The target is a BlaI/MecI/CopY family transcriptional regulator from a Planctomycetota bacterium.

Target sequence: MLPVTDLQLDVLRVLWARGEAAVAEVCQDLSQQRQLAPTTVATLLSRLAKRGLVTHRSEGRRHLYRALLSETALREQVLDTVTEEVFDGDVAALVCQLLDARGVAPGDLDRVRQLIDGMDPEDGDDR

Starting binder sequence: SNNFTAEEIRDDLIAMKYAFFEYADPYLKNGEYGKALAILKEFERDIKPPYADEAFLLFLEILAQ

In silico complex, binder last:
Amino acid sequence: MLPVTDLQLDVLRVLWARGEAAVAEVCQDLSQQRQLAPTTVATLLSRLAKRGLVTHRSEGRRHLYRALLSETALREQVLDTVTEEVFDGDVAALVCQLLDARGVAPGDLDRVRQLIDGMDPEDGDDR
Amino acid sequence: SNNFTAEEIRDDLIAMKYAFFEYADPYLKNGEYGKALAILKEFERDIKPPYADEAFLLFLEILAQ
Repeated sequence: MLPVTDLQLDVLRVLWARGEAAVAEVCQDLSQQRQLAPTTVATLLSRLAKRGLVTHRSEGRRHLYRALLSETALREQVLDTVTEEVFDGDVAALVCQLLDARGVAPGDLDRVRQLIDGMDPEDGDDR
Repeated sequence: SNNFTAEEIRDDLIAMKYAFFEYADPYLKNGEYGKALAILKEFERDIKPPYADEAFLLFLEILAQ
């Protein structure tokens, strides 16, 4: 299960891009792809704040919101969820599925092998 | 699409108060109360489904604080 909805992700992307945003700025940035009422955005941000995924500070009579969930952390959670819920924790099956979908260049198998070998619990510069 | 507790509704309305002032304050500061009222009516439409008559009254109370 994804930790956020598509709408929540779009809002987080605005916050990541701006650093901080008021409700009106979120509405403005998403106006080309979504017709969102300020009430909808305010409610969404309030709920993300209750989950600890965003925070805010007051500036006069408005809130400036900032994401506490980083883009990297979200990507890690999504990958973990897909691995566990779709592939039953079988990372090799996930990798094989991706390689089958895209085809494999001659050097890509070696990169995949290096990545798999680099999944040592010793944190390092394994790229 | 969830059943909301009274506390959750109040927290949402407080967040909406700050959003309301983002849009209304330029007009309020200039004395353009008709335009500020138009913004309030947009918020009412979003707050006031059948059981939300009470929620909009609570919103007005929150704005008055």

All structures and outcomes here are computed predictions, untested by experiment.

## Variant 1

Problem: Evaluate binder substitutions Ala19 to Leu and Leu28 to Gly against the starting design, the first incumbent: better, worse, or equivalent?

Solution: A far worse binder is predicted. In the binder's first helix, Ala19 rests against target Val23 and Leu28 grazes target Arg61. The variant cannot be placed reliably. Leucine may crowd position 19, or glycine may loosen the helix.

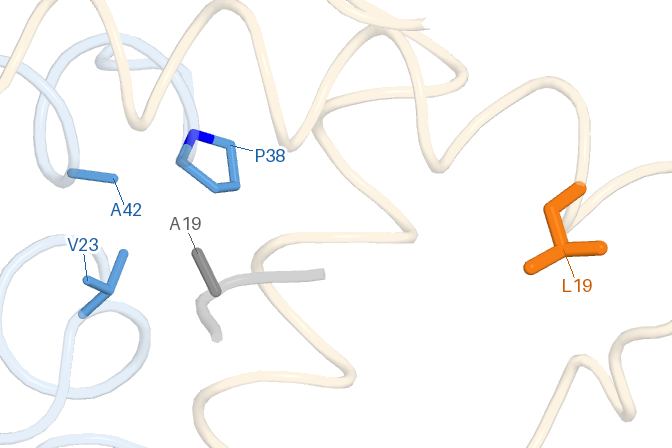
Ala19 to Leu, overlaid on the incumbent's pose, with the old side chain gray, the new orange, and target Val23, Pro38 and Ala42 blue. Dashes in these pictures mark polar contacts in a single prediction; some don't hold up in repeat predictions, and the text doesn't count them.

## Variant 2

Problem: Is binding impaired by Asp12 to Tyr with Ala19 to Val?

Solution: Yes, severely, in the prediction. No dependable pose emerges. Tyrosine cannot reproduce the salt bridge from first-helix Asp12 to target Arg47, and branched valine may fit poorly against target Val23.

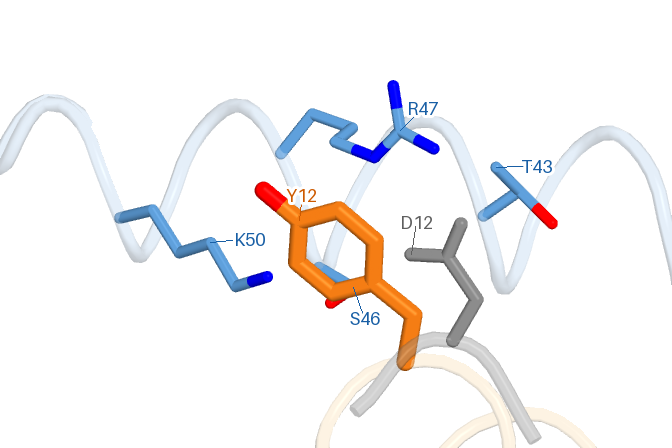
Asp12 to Tyr, overlaid near target Thr43, Ser46, Arg47 and Lys50.

## Variant 3

Problem: What binding outcome is expected from Tyr18 to Trp with Ala19 to Gly?

Solution: Likely much impaired relative to the incumbent. On the first helix, tryptophan keeps tyrosine's packing against target Arg61, Arg62 and His63, adding a hydrogen bond to the histidine. However, Gly19 scarcely reaches target Val23, and binder Phe4 leaves target Arg47. Lost packing and a more flexible helix may outweigh the new bond.

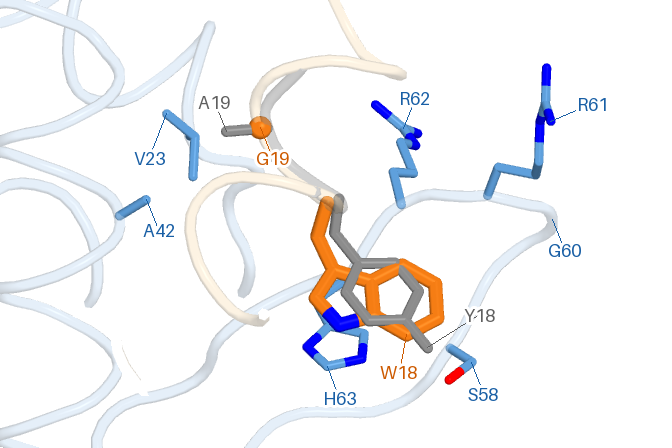
Tyr18 to Trp and Ala19 to Gly, with target Val23, Arg61, Arg62 and His63.

## Variant 4

Problem: Does Asp12 to Met with Phe43 to Leu reduce affinity?

Solution: Yes, predicted affinity drops sharply. The binder's placement becomes uncertain. Methionine removes the charge facing target Arg47, while leucine may cover less of target Pro38 and Thr39 than the second helix's Phe43 ring does.

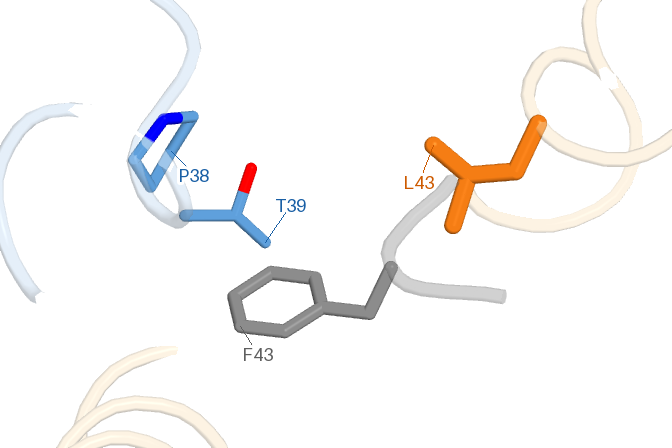
Phe43 to Leu, overlaid near target Pro38 and Thr39.

## Variant 5

Problem: Would Glu7 to Tyr with Phe21 to Leu hurt how the binder sticks?

Solution: Yes, it is predicted to hurt. In the first helix, position 7 loses its faint touch on target Lys50, while Leu21 still meets target Arg61. Despite some new packing elsewhere, binder Phe4 loses target Arg47 and binder Asp46 loses its hydrogen bond to target Thr39, which may explain the decline.

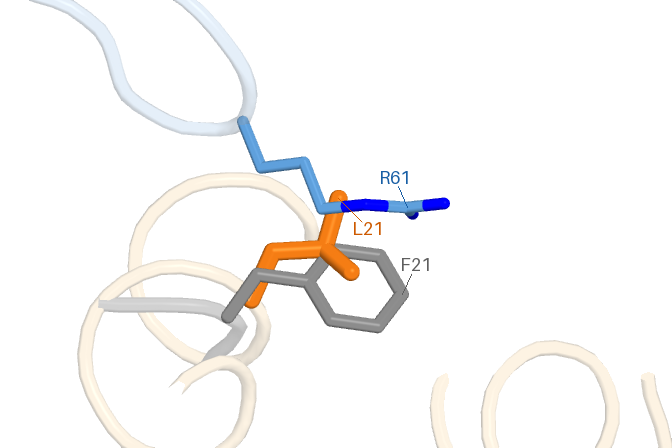
Phe21 to Leu beside target Arg61.

## Variant 6

Problem: Evaluate Glu8 to Gln with Asp25 to Glu: better binder, worse, or equivalent?

Solution: Worse, as modelled. Position 8 still only brushes the target around Lys50, and position 25, further along the first helix, keeps its salt bridge to target Arg61. These similar contacts leave the decline unexplained.

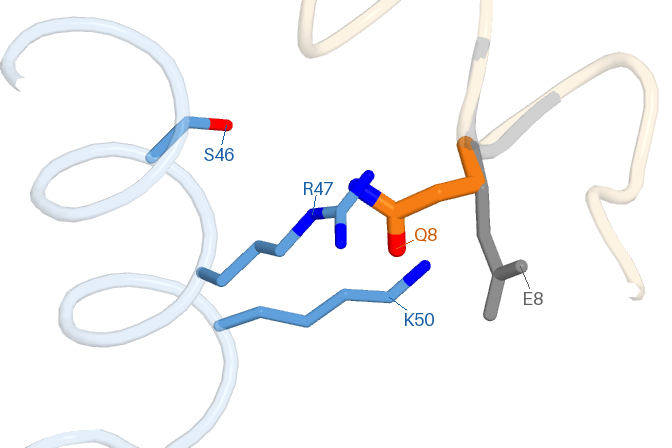
Glu8 to Gln near target Ser46, Arg47 and Lys50.

## Variant 7

Problem: Is binding impaired by Pro49 to Gly with Glu61 to Lys?

Solution: Yes, predicted binding is greatly impaired. These positions, in the second and third helices respectively, have no lasting target contact before or after. Binder Met16 even gains packing on target Thr43, so the cause may lie within the binder's fold.

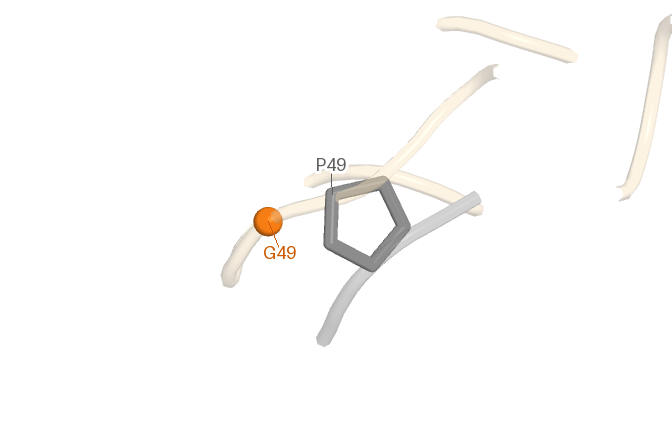
Pro49 to Gly, with no target residue nearby.

## Variant 8

Problem: What binding outcome is expected from Glu7 to Asp with Ala19 to Asp?

Solution: Likely far weaker than the incumbent. No credible complex emerges. Glu7 only skims target Lys50, so the likelier culprit is Asp19, which would press a charge against nonpolar target Val23.

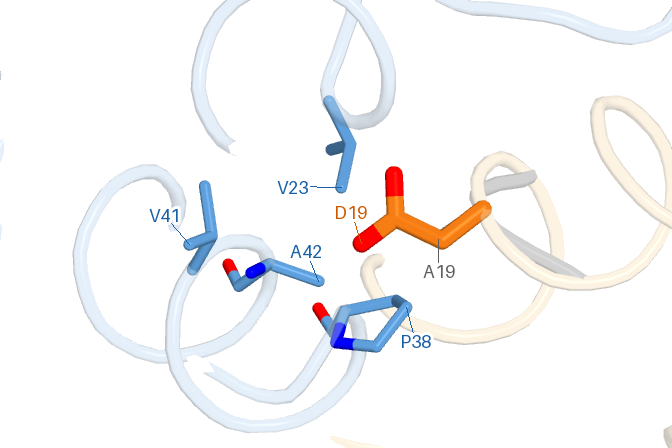
Ala19 to Asp, overlaid near target Val23, Pro38, Val41 and Ala42.

## Variant 9

Problem: Does Asp12 to Asn with Phe21 to Leu reduce affinity?

Solution: Yes, computed affinity falls steeply. Asn12 trades the salt bridge with target Arg47 for packing on target Thr43 and a hydrogen bond to target Ser46. Leu21 retains contact with target Arg61. Variant 5 shares Leu21 and suffers less, suggesting that the charge at position 12 matters.

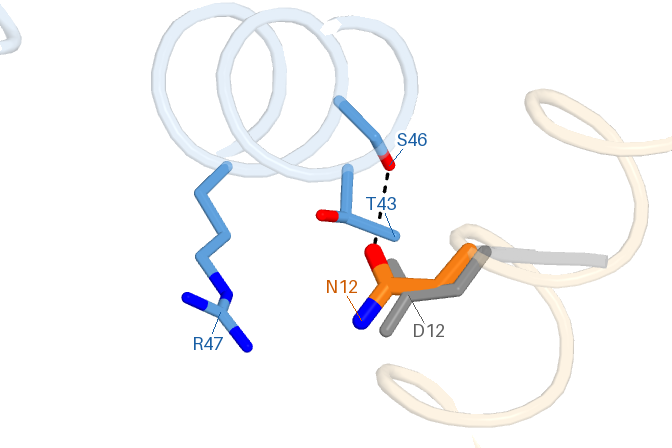
Asp12 to Asn beside target Thr43, Ser46 and Arg47.

## Variant 10

Problem: Would Glu7 to Gln with Tyr18 to Arg hurt binding?

Solution: Yes, it is predicted to hurt badly. Arg18 hydrogen bonds to target His63 but loses tyrosine's packing on target Arg61 and Arg62, plausibly through charge repulsion. Gln7 slips away from target Lys50, and binder Asp46 shifts from target Thr39 to target Ala37.

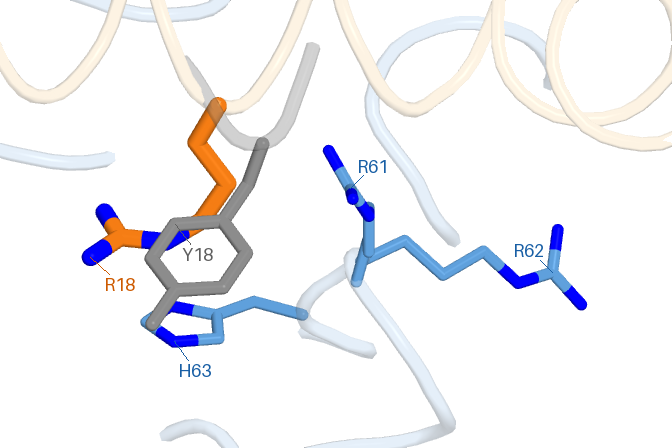
Tyr18 to Arg beside target Arg61, Arg62 and His63.

## Variant 11

Problem: Evaluate Asp12 to Tyr with Phe21 to Tyr: better binder, worse, or equivalent?

Solution: Far worse, by prediction. The binder finds no convincing position. Tyr21 merely adds a hydroxyl to the ring that meets target Arg61, so losing the salt bridge to target Arg47 seems the likelier cause.

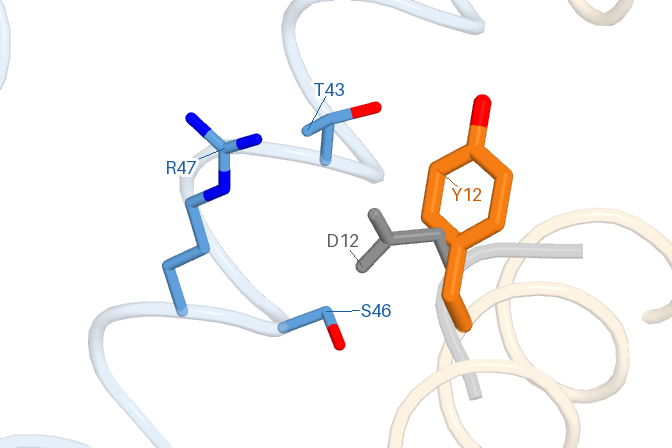
Asp12 to Tyr with target Thr43, Ser46 and Arg47.

## Variant 12

Problem: Is binding impaired by Met16 to Leu with Leu57 to Glu?

Solution: Not at all; predicted binding is enhanced, and both substitutions enter the incumbent. On the first helix, Met16 contacts target Thr39, whereas Leu16 also reaches target Thr43. Position 57, in the third helix, stays off the interface. Binder Glu8 and Asp12 gain polar contacts with target Lys50, while packing on target Pro38 and Ala42 thins. Leucine may suit the threonines' methyl groups, but Met16 also reaches Thr43 in several losing variants, so that contact alone is insufficient.

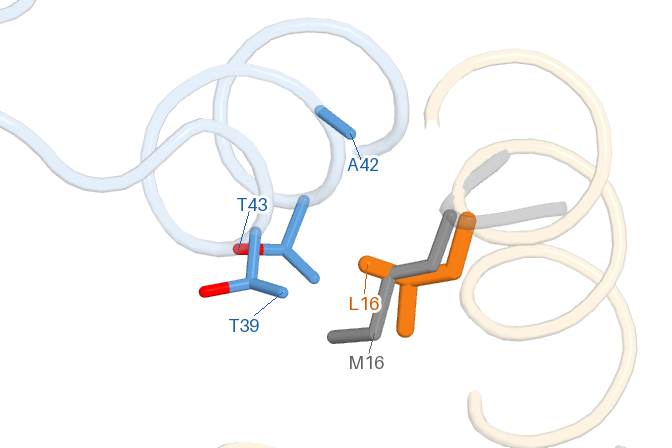
Met16 to Leu beside target Thr39, Ala42 and Thr43.

## Variant 13

Problem: What binding outcome is expected from Ala19 to Gln with Phe43 to Leu?

Solution: Likely much impaired relative to the new incumbent. Its pose cannot be trusted. Glutamine may be too large and polar beside target Val23, and leucine removes the ring lying against target Thr39.

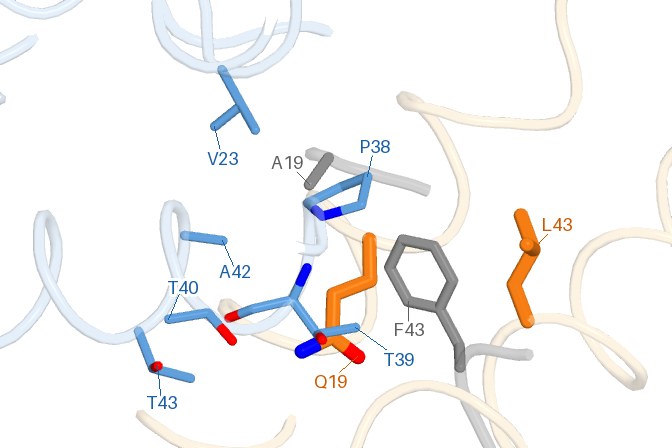
Ala19 to Gln and Phe43 to Leu, overlaid near target Val23, Pro38 and Thr39.

## Variant 14

Problem: Does Tyr18 to Trp with Tyr51 to Glu reduce affinity?

Solution: Yes, modelled affinity decreases greatly. No clear binding mode remains. Tyr51, in a binder loop, only lightly touches target Thr43 and Arg47 beforehand. Trp18 also features in variant 3, hinting that its bulk suits the target's Arg61 to His63 stretch poorly, though neither variant isolates it.

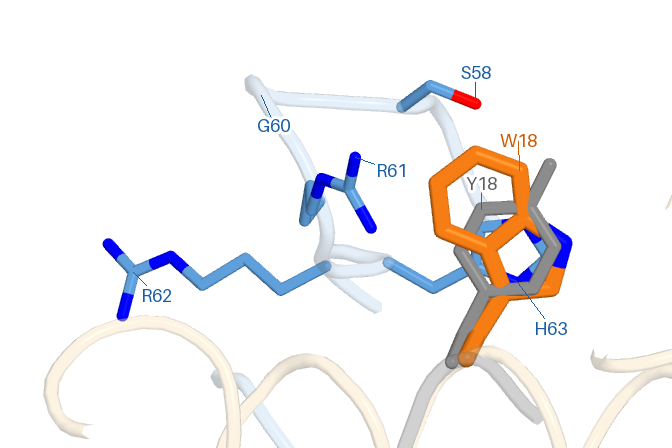
Tyr18 to Trp with target Arg61, Arg62 and His63.

## Variant 15

Problem: Would Ala19 to Leu with Glu22 to Asp hurt the binder's grip?

Solution: Yes, a large loss is expected. The complex is left uncertain. First-helix Glu22 hydrogen bonds to the backbone of target Val23 and Ala24. Shorter aspartate may not reach, and Leu19 may again crowd the site.

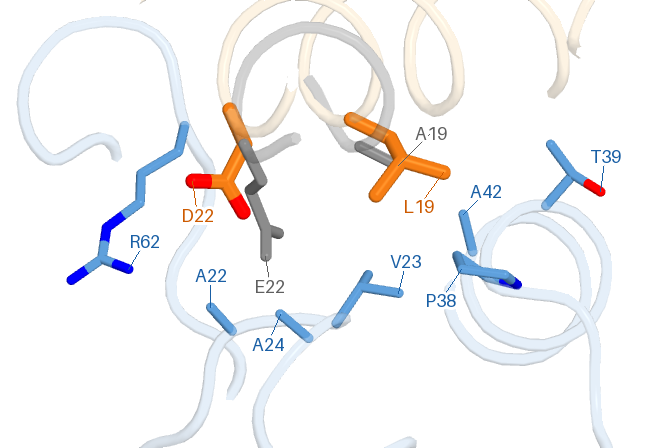
Glu22 to Asp and Ala19 to Leu, with target Ala22, Val23, Ala24 and Arg62.

## Variant 16

Problem: Evaluate Leu37 to Arg with Pro49 to Ala: better binder, worse, or equivalent?

Solution: A better binder is predicted, and both substitutions join the incumbent. Neither second-helix position holds a target contact before or after. Binder Tyr51 gains a hydrogen bond to target Arg47, while variant 12's added bonds to target Lys50 disappear. The benefit may be indirect: alanine generally favors helices more than proline or the glycine of variant 7, and arginine suits exposure to water.

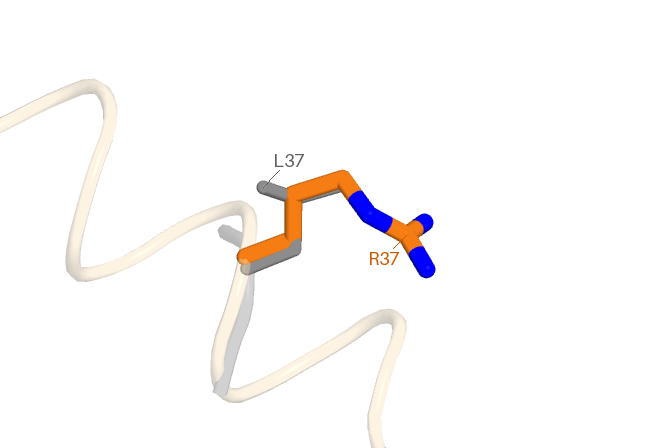
Leu37 to Arg, with no target residue nearby.

## Variant 17

Problem: Is binding impaired by Phe21 to Gln with Tyr51 to Pro?

Solution: Yes, heavily, as computed. Gln21 keeps packing against target Arg61 and adds hydrogen bonds to it. Pro51, however, gives up the bond to target Arg47, and binder Asp12 and Leu16 lose target Thr43. Proline may reshape the loop enough to outweigh the gains.

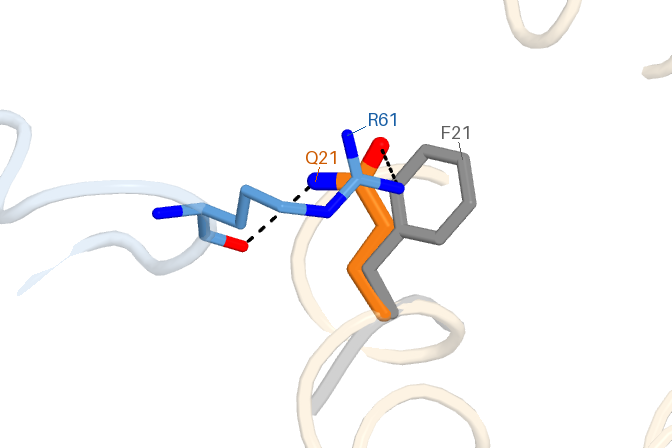
Phe21 to Gln beside target Arg61.

## Variant 18

Problem: What binding outcome is expected from Ala15 to Asp with Phe43 to Asn?

Solution: Likely far poorer than the incumbent's. No reliable arrangement is found. First-helix Ala15 grazes target Ala42, Ser46 and Tyr65, where a charged group may lack room and water. Asparagine also forfeits aromatic packing on target Thr39.

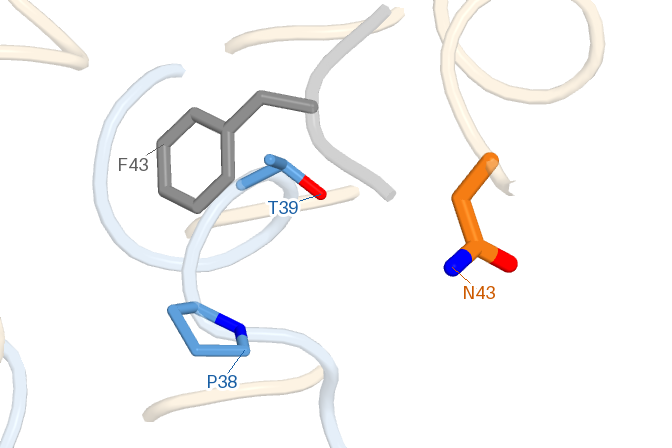
Phe43 to Asn, overlaid near target Pro38 and Thr39.

## Lessons for this target

The best design is variant 16, predicted to bind far better than the start. It carries Met16 to Leu, Leu37 to Arg, Pro49 to Ala and Leu57 to Glu.

Final sequence: SNNFTAEEIRDDLIALKYAFFEYADPYLKNGEYGKARAILKEFERDIKAPYADEAFELFLEILAQ

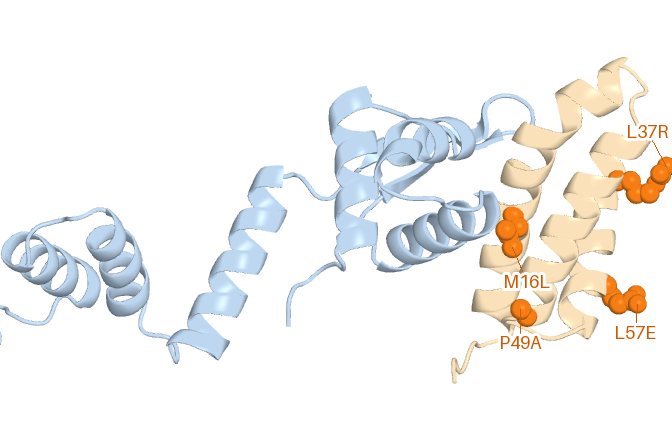
The final complex, with the target pale blue, the binder pale orange and substituted side chains as orange spheres.

Because substitutions come in pairs, individual preferences are inferences. The predictions favor an interface carried by the binder's first helix, with acidic Asp11, Asp12 and Asp25 pairing with target Lys50, Arg47 and Arg61 respectively, and binder Glu22 reaching the target backbone. Between them, the binder does best with Leu16 against target Thr39 and Thr43, small residues at 15 and 19, and aromatic Tyr18 and Phe21 around target Arg61. Beyond that helix, binder Phe43 and Asp46 hold target Thr39, while binder Phe4 and Tyr51 engage target Arg47.

In the binder, the predictions disfavor replacing Ala19 with anything larger or with glycine, neutralizing Asp12, exchanging Tyr18 for tryptophan or arginine, and removing the Phe43 ring. Extra hydrogen bonds do not guarantee improvement. The favored design preserves the central contacts and places helix-friendly or charged residues at selected positions away from the interface.